Substitutions in a nanobody designed against a Bacillaceae transposase

Target, a Bacillaceae transposase or possibly one domain of it: MKGKEGTKGFFVFSKKHGRTYVYLVRATYKNQKKKNIPLFSFGRLEDALNNMYDWRDNFDLFPILLSELGYSWEDLHEWILTLETGYSKYGRKLCIAND

Starting binder, a 123-residue nanobody (VHH): EVQLVESGGGVVQPGGSLRLSCAASGFISSGAIRYWYRQAAGIERELIAAILSGSVTRYVDSVKGRFTISRDNSENTMYLQMNSLRAEDTGLYYCARYPRRSTSVFTSEHMIWGQGTLVTVSS

This is the structural model for those sequences.
């Protein structure tokens, strides 16, 4: 917990009715149990990537909520890499529940 | 209609080095991420390195410190310098880019690929 202040969030993928949704969450502890706090919803996985391309092409379109949370141009590119490849920013292949 | 062509593969002893090249036959935006993947026999293609916008690079753990991805100033050629090669580095190496308007994400299957260049590390 002590090292989580100022820690950036991570992607969570949620599958509903065969569609995958992308959220940015931050882990926290409440009553000594881990709880993920939603920070931002990117919508459906396909839409999320296309929106990120728009933001890359014109960063003035980058959501102000994300800027206020401390996310940057570099974070946007790391997100695009992850969505294009299925690999985390640390180079590990993500294990998504549905194959 | 951009085409990607890999070159520079060959046979090398363990501990050796190779430099792979990827030439593009058309315009690729400087903001688009460029990738190197490799494929060993019987295994899916795996990401090994990426060059993001500018000079920012990323590597998977298995190649960190041994491989270096870079770009030519002309922006039509990307390189992979492979040092301290090991037997497990043997495989077909591909450069790739992702189509911007793909309807399928989170999978390398829809990347735009070159034909691949074979790297064999054997004693």
């Amino acid at each position: 917990m002590k090292g989580k202040e100022g820690t950036k969030g991570f992607f969570v993928f949620s599958k509903k009715h065969g569609r995958t949704y992308v959220y940015l969450v931050r882990a926290t502890y409440k009553n000594q149990k881990k709880k993920n706090i939603p920070l931002f919803s990117f919508g459906r996985l396909e839409d999320a990537l296309n929106n990120m391309y728009d933001w890359r092409d014109n960063f003035d379109l980058f959501p102000i909520l994300l800027s206020e949370l401390g996310y940057s141009w570099e974070d946007l590119h790391e997100w695009i890499l992850t969505l294009e490849t299925g690999y985390s920013k640390y180079g590990r292949k993500l294990c998504i529940a549905n194959d | 209609e951009v085409q990607l062509v890999e070159s520079g593969g060959g046979v090398v002893q363990p501990g050796g080095s190779l430099r792979l090249s990827c030439a593009a036959s058309g315009f690729i935006s400087s903001g688009a991420i460029r990738y190197w993947y490799r494929q060993a026999a019987g295994i899916e293609r795996e990401l090994i390195a990426a060059i993001l916008s500018g000079s920012v690079t990323r590597y998977v753990d298995s190649v960190k410190g041994r491989f270096t991805i870079s770009r030519d100033n002309s922006e039509n050629t990307m390189y992979l310098q492979m040092n301290s090669l090991r037997a497990e580095d043997t495989g077909l190496y591909y450069c790739a880019r992702y189509p911007r308007r793909s309807t399928s994400v989170f999978t390398s299957e829809h990347m735009i690929w070159g034909q691949g260049t074979l790297v064999t590390v054997s004693s």

The site is largely helical. Target residues Leu45 to Asp57 form one part and Trp73 to Thr85 another, followed by a loop containing Tyr87 and Lys93. In the starting design, CDR1 and CDR2 gather around target Leu81, and framework residues meet the loop. CDR3 reaches target Asp57 and Glu84 and sets its Phe106 in a hydrophobic patch that includes target Phe13, Leu45 and Leu83. Numbering is sequential along each chain and follows no antibody scheme.

All structures and effects on binding are computed, not measured, and reflect how a prediction model judges the interface.

1. Pro99Gly/Thr103Tyr makes the starting design less likely to bind, by the model. Originally the proline only grazes target Tyr53, and the threonine target Glu46. The variant cannot be placed reliably, so its contacts are unknown. A looser CDR3 backbone or the bulk of tyrosine could be responsible.

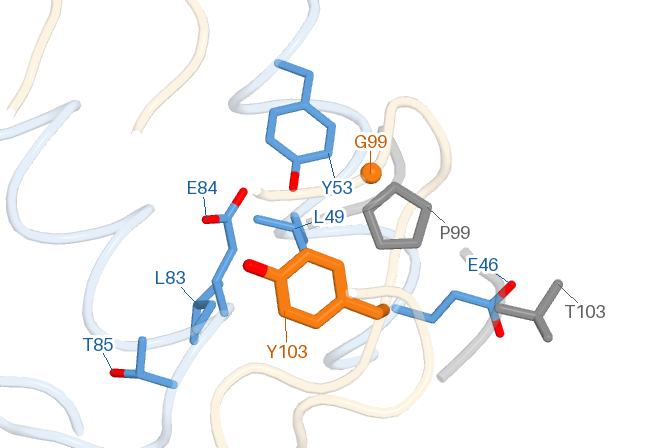
Pro99Gly/Thr103Tyr is overlaid on the earlier pose near target Glu46 and Tyr53, with old side chains gray, new ones orange and target residues blue. The close-ups each come from a single predicted structure, whose polar contacts are dashed; the text counts only contacts that most of the models share.

2. Tyr98Asn/Thr103Tyr is predicted to be harmful. Binder Tyr98 lies against target Leu49 and Glu84, whereas the variant has no dependable pose. Thr103Tyr is shared with step 1, which casts suspicion on it, but neither step isolates it.

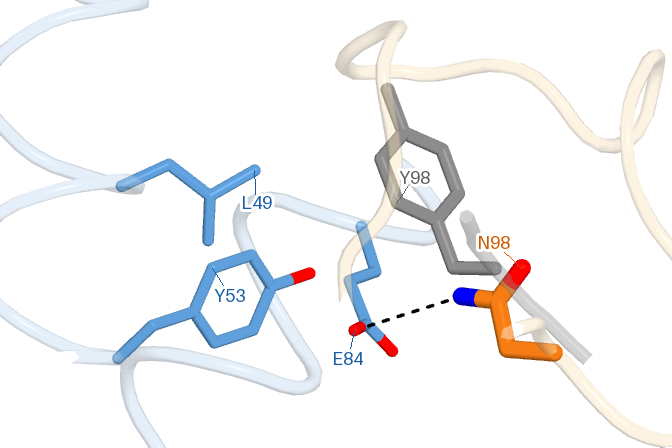
Tyr98Asn is shown with target Leu49, Tyr53 and Glu84.

3. Tyr98Lys is expected to give a stronger binder and is carried forward. Lysine gives up the ring's contact with target Leu49 but stays against Glu84 and hydrogen-bonds to its backbone. Binder Ala50 also gains contact with target Leu81, and binder Val56 with target Glu74. A flexible, positively charged donor plausibly suits this acidic helix end, where backbone carbonyls tend to be exposed.

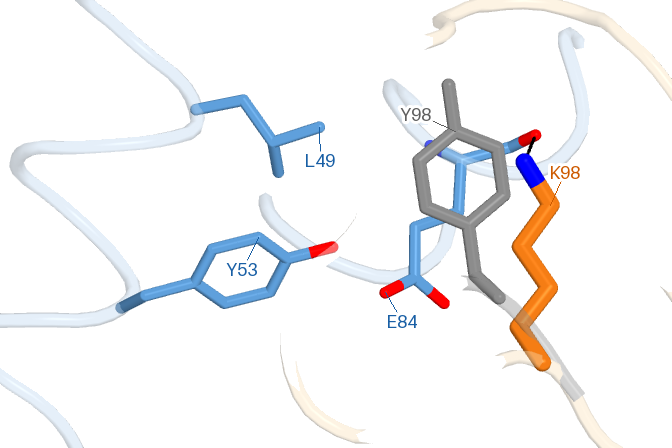
Tyr98Lys is shown with target Leu49, Tyr53 and Glu84.

4. With Gly31Leu/Phe106Lys, the nanobody is expected to be a weaker binder than the best design so far. Leu31 in CDR1 rests on target Arg56, which glycine scarcely reaches. Lys106, however, holds neither the hydrophobic patch nor phenylalanine's backbone hydrogen bond to target Leu83, and binder Tyr35 loses target Leu81, Glu84 and Thr85. The cost of burying a charge probably outweighs the gains, which include a salt bridge from binder Lys98 to target Glu84.

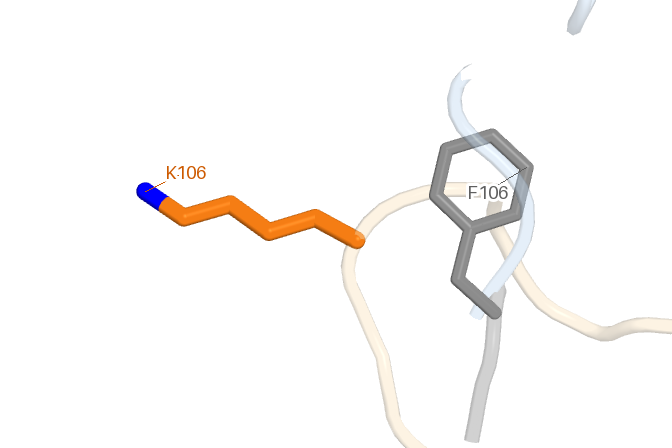
Phe106Lys is shown with the old binder overlaid on the new pose and no target residue near enough to draw.

5. Val56Thr/Arg58Asp is predicted to be very harmful. In CDR2, Val56 touches target Glu74, while Arg58 lies along target Leu81, Ser88 and Lys89 and hydrogen-bonds to Thr82 and the backbones of Glu78, Tyr87 and Ser88. The variant's placement is uncertain. Aspartate cannot donate those bonds and would bring negative charge near target Glu78, although the threonine may also contribute.

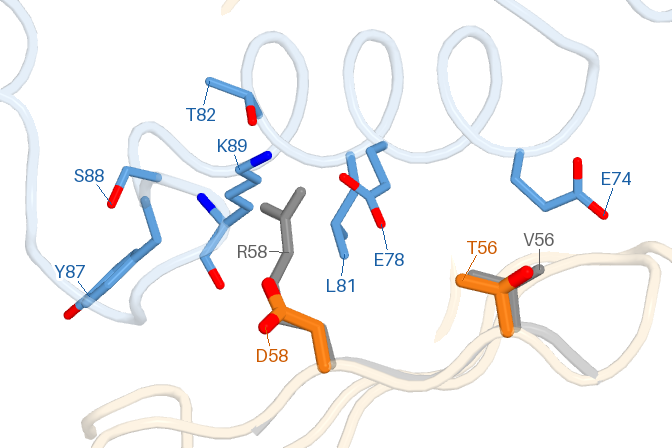
Val56Thr/Arg58Asp is overlaid on the earlier pose beside target Glu74, Glu78, Leu81 and Thr82.

6. Ala50Gln leaves the nanobody much less likely to bind, by the model. The methyl group of this CDR2 alanine sits directly against target Leu81. No reliable complex emerges with glutamine, suggesting that there is too little room for a longer, polar side chain.

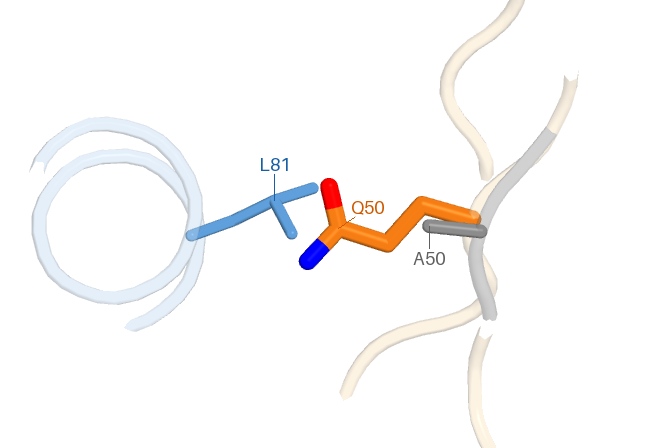
Ala50Gln is overlaid on the earlier pose beside target Leu81.

7. The Arg58Asn/Thr103Asn variant is expected to be a much weaker binder. The model finds no convincing pose for it. Binder Thr103 has no lasting target contact to lose, so the likelier cause is at position 58, where asparagine has neither arginine's reach nor its long aliphatic stem. An effect on the shape of CDR3 remains possible.

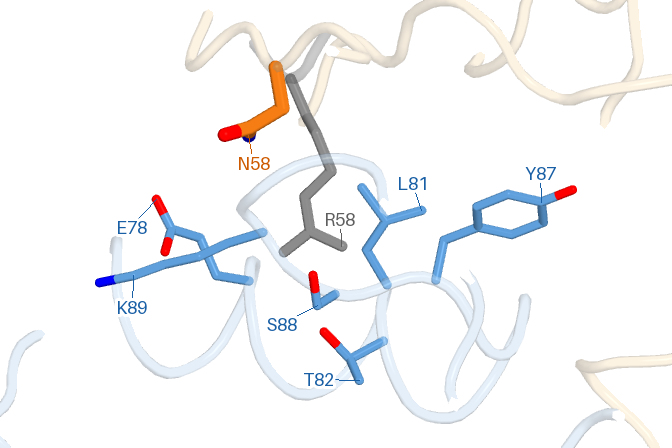
Arg58Asn is overlaid on the earlier pose among target Glu78, Leu81, Thr82 and Lys89.

8. Gly31Lys/Arg58Leu is predicted to be helpful, and both substitutions are kept. Binder Lys31 lies against target Arg56 and Trp73 and hydrogen-bonds to the Arg56 backbone. Binder Leu58 lacks arginine's hydrogen bonds but retains target Leu81 and Lys89 and adds Gly91, so nonpolar contact may suffice there. Elsewhere, binder Tyr35 loses target Leu81, and binder Thr107 its backbone bond to target Glu84. Neither substitution can be credited alone.

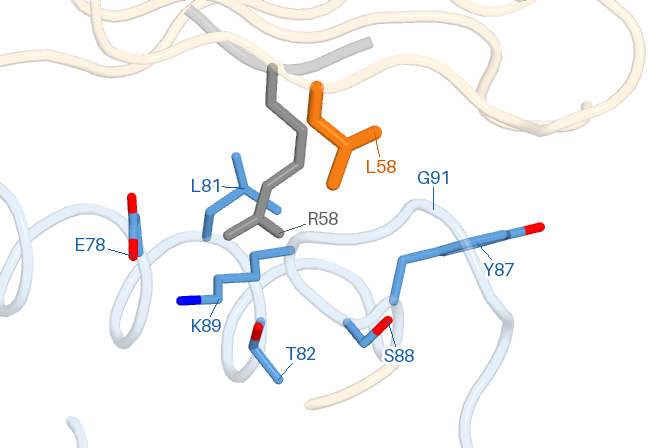
Arg58Leu is shown with target Glu78, Leu81, Lys89 and Gly91.

9. Lys98Leu makes the new best design less likely to bind, by the model. Leucine still touches target Glu84, but its side chain cannot hydrogen-bond to that residue's backbone. Together with step 3, this suggests that lysine's amino group matters more than simply filling the space.

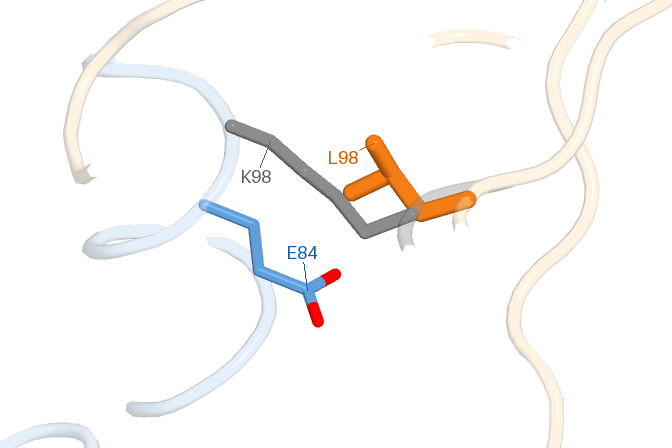
Lys98Leu is shown beside target Glu84.

10. Arg100Leu/Ser104Lys is predicted to be harmless but no improvement, and is not kept. Binder position 100 retains its backbone hydrogen bond to target Arg56, shedding both a salt bridge to Asp57 and a like-charge approach to Arg56. These changes may cancel, especially as binder Lys31 now pairs with target Asp57. Either residue at binder position 104 only brushes target Leu49.

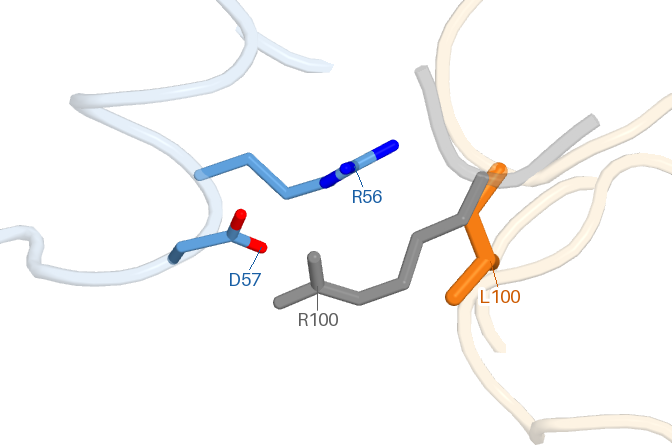
Arg100Leu is shown with target Arg56 and Asp57.

11. Arg101Tyr/Phe106Tyr is expected to give a far weaker binder. Binder Arg101 forms salt bridges with target Asp54 and Asp57, hydrogen-bonds to the Asn50 backbone and rests on Tyr53. Tyrosine preserves only the Tyr53 contact. Binder Tyr106 loses target Phe13 and Leu83, and its backbone bond moves to Glu84, perhaps because the hydroxyl fits the hydrophobic patch poorly. Either change could account for the result.

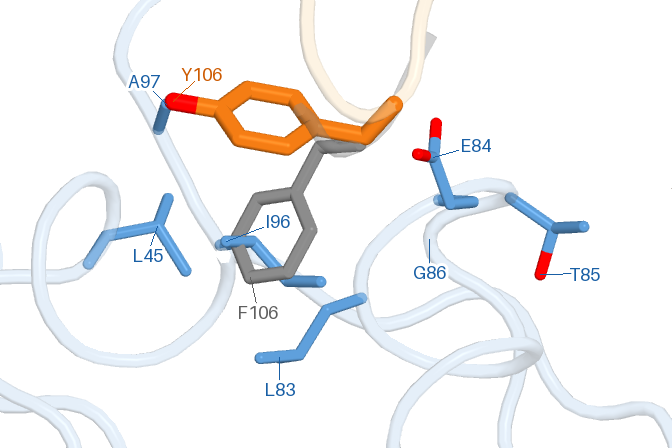
Phe106Tyr is shown with target Leu45, Leu83, Glu84 and Ile96.

12. With Val105Tyr, the nanobody is about as likely to bind as before, by the model, and valine stays. Both side chains cover target Leu45 and Leu49, and tyrosine also reaches Glu46. Binder Phe106 and Thr107 gain backbone bonds to target Glu84. There appears to be room for a ring, but the added contacts bring no predicted benefit.

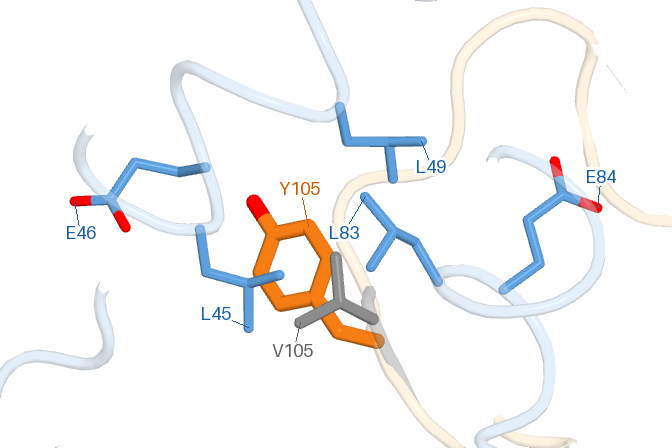
Val105Tyr is shown with target Leu45, Glu46 and Leu49.

13. Thr107Tyr is predicted to be harmful. This CDR3 threonine makes only glancing contact with target Glu84 and Thr85, as tyrosine does with target Glu84 and Asp99. Elsewhere, binder Ala50 and Leu58 lose contacts while binder Lys31, Asp61 and Val105 gain them. These mixed shifts do not clearly explain the result.

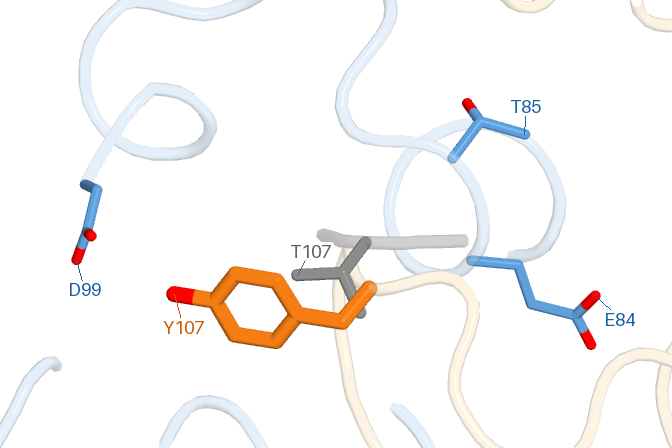
Thr107Tyr is shown with target Glu84, Thr85 and Asp99.

14. Arg101Asn makes the design far less likely to bind, by the model. Asparagine keeps no stable hold on the target, losing the salt bridges to Asp54 and Asp57 and the contacts with Asn50 and Tyr53. A long, positive side chain seems important here, and losing it may explain much of step 11.

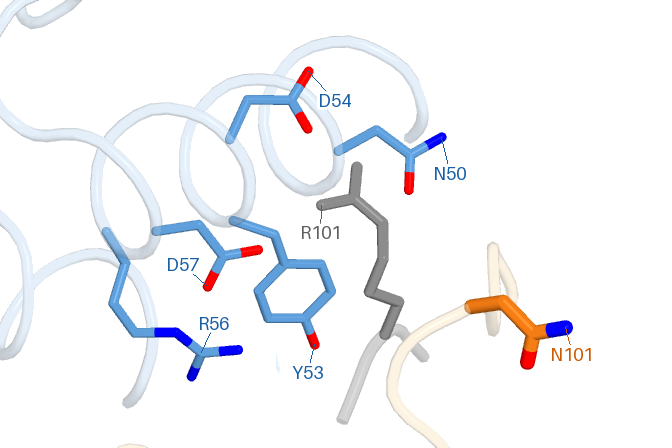
Arg101Asn is shown with target Asn50, Tyr53, Asp54 and Asp57.

15. The Leu58Gln/Ser102Phe variant is expected to be a much weaker binder. Beforehand, binder Leu58 meets target Leu81, Lys89 and Gly91, and the backbone of binder Ser102 hydrogen-bonds to target Tyr53. Afterwards, the pose is too uncertain to read. Glutamine may be too polar for leucine's place, or phenylalanine may distort CDR3 next to Arg101.

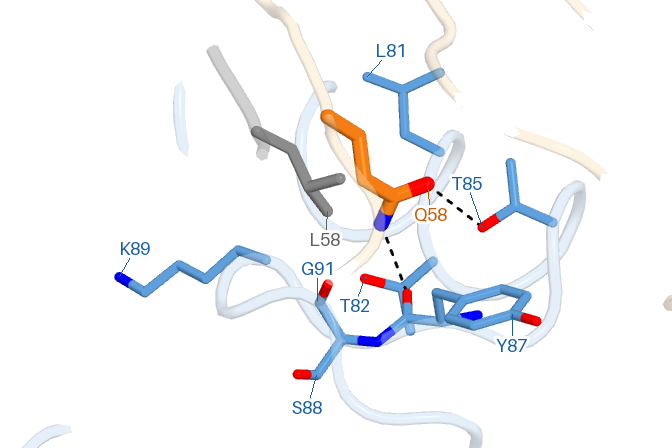
Leu58Gln is overlaid on the earlier pose near target Leu81, Lys89 and Gly91.

16. Arg101Gly is predicted to be very harmful. Like asparagine, glycine loses the contacts with target Asn50, Tyr53, Asp54 and Asp57. Binder Lys31 picks up a salt bridge to target Asp57, apparently without compensating. Similar outcomes from such different replacements point to the missing arginine as the cause.

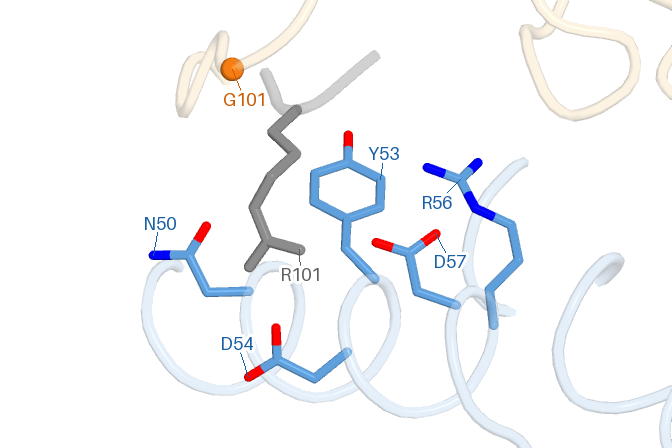
Arg101Gly is shown with target Asn50, Tyr53, Asp54 and Asp57.

17. Ile33His makes the nanobody more likely to bind, by the model, and is carried forward. This CDR1 histidine preserves isoleucine's contacts with target Ile80 and Leu81, and also touches and hydrogen-bonds to His77. Its ring plausibly suits a boundary between nonpolar and polar surface. Binder Tyr35, Glu44 and Leu47 gain interactions with target Leu81, Lys93 and Tyr87, respectively, while binder Ala50, Leu58 and Lys64 lose some.

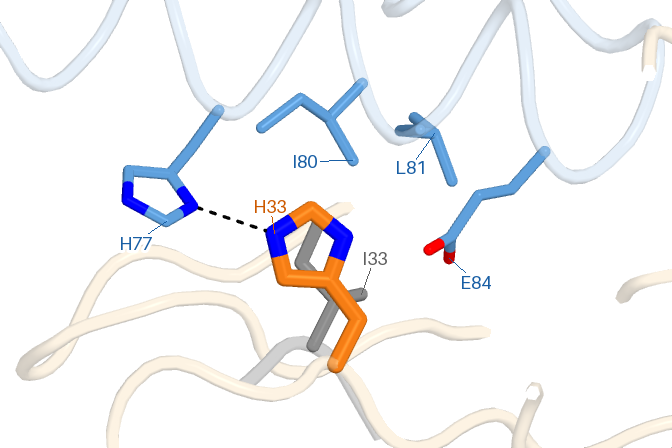
Ile33His is shown with target His77, Ile80 and Leu81.

18. Val56Ile/Phe106Leu is expected to give a stronger binder, and both substitutions are kept. Binder Ile56 touches target Glu74, as valine does. Binder Leu106 retains target Phe13, Gly86 and the backbone bond to Leu83, trading Leu94 and Ile96 for close contact with Leu45, Thr82 and Leu83. The patch therefore seems not to require an aromatic ring, though the gain cannot be assigned to either substitution.

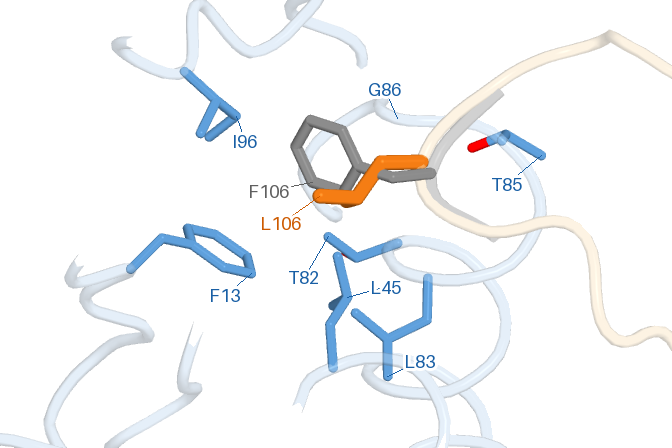
Phe106Leu is shown with target Phe13, Leu45, Thr82, Leu83 and Gly86.

The best design overall comes from step 18 and carries Gly31Lys/Ile33His/Val56Ile/Arg58Leu/Tyr98Lys/Phe106Leu. Its interface is modelled with confidence, and it is expected to be a much stronger binder than the starting design.

Final sequence: EVQLVESGGGVVQPGGSLRLSCAASGFISSKAHRYWYRQAAGIERELIAAILSGSITLYVDSVKGRFTISRDNSENTMYLQMNSLRAEDTGLYYCARKPRRSTSVLTSEHMIWGQGTLVTVSS

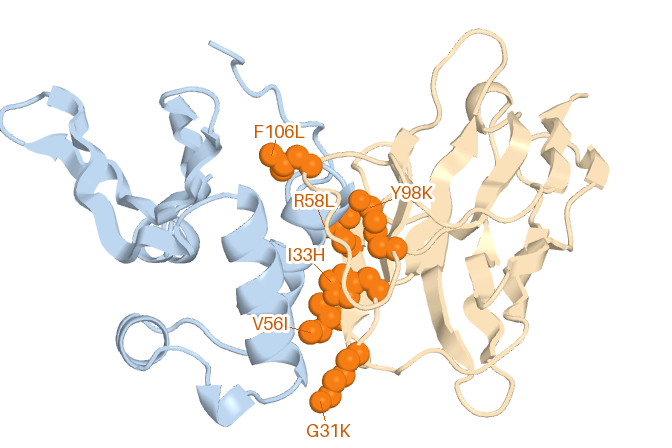
The whole final complex is shown with the target pale blue, the binder pale orange and the side chains that differ from the start as orange spheres.

Against this target, the predictions favor a binder anchored through CDR3. The clearest preference is for arginine at binder position 101, reaching target Asp54 and Asp57. Lysine at 98, bonding to the backbone of target Glu84, is preferred to tyrosine or leucine. Position 106 appears to need a nonpolar side chain, leucine or phenylalanine, for the patch around target Phe13, Leu45 and Leu83.

In the other binder loops, the predictions favor histidine at 33, beside target His77, and alanine over glutamine at 50. Lysine at 31, isoleucine at 56 and leucine at 58 belong to favored designs, but the evidence for each comes from paired substitutions. Binder positions 100, 104 and 105 tolerate the replacements tried, without predicted gain.

The predictions argue against removing binder Arg101, crowding position 50 or placing tyrosine at 107. Less certainly, because other substitutions accompany them, they also disfavor aspartate, asparagine or glutamine at 58, tyrosine at 103, and a charge or hydroxyl at 106.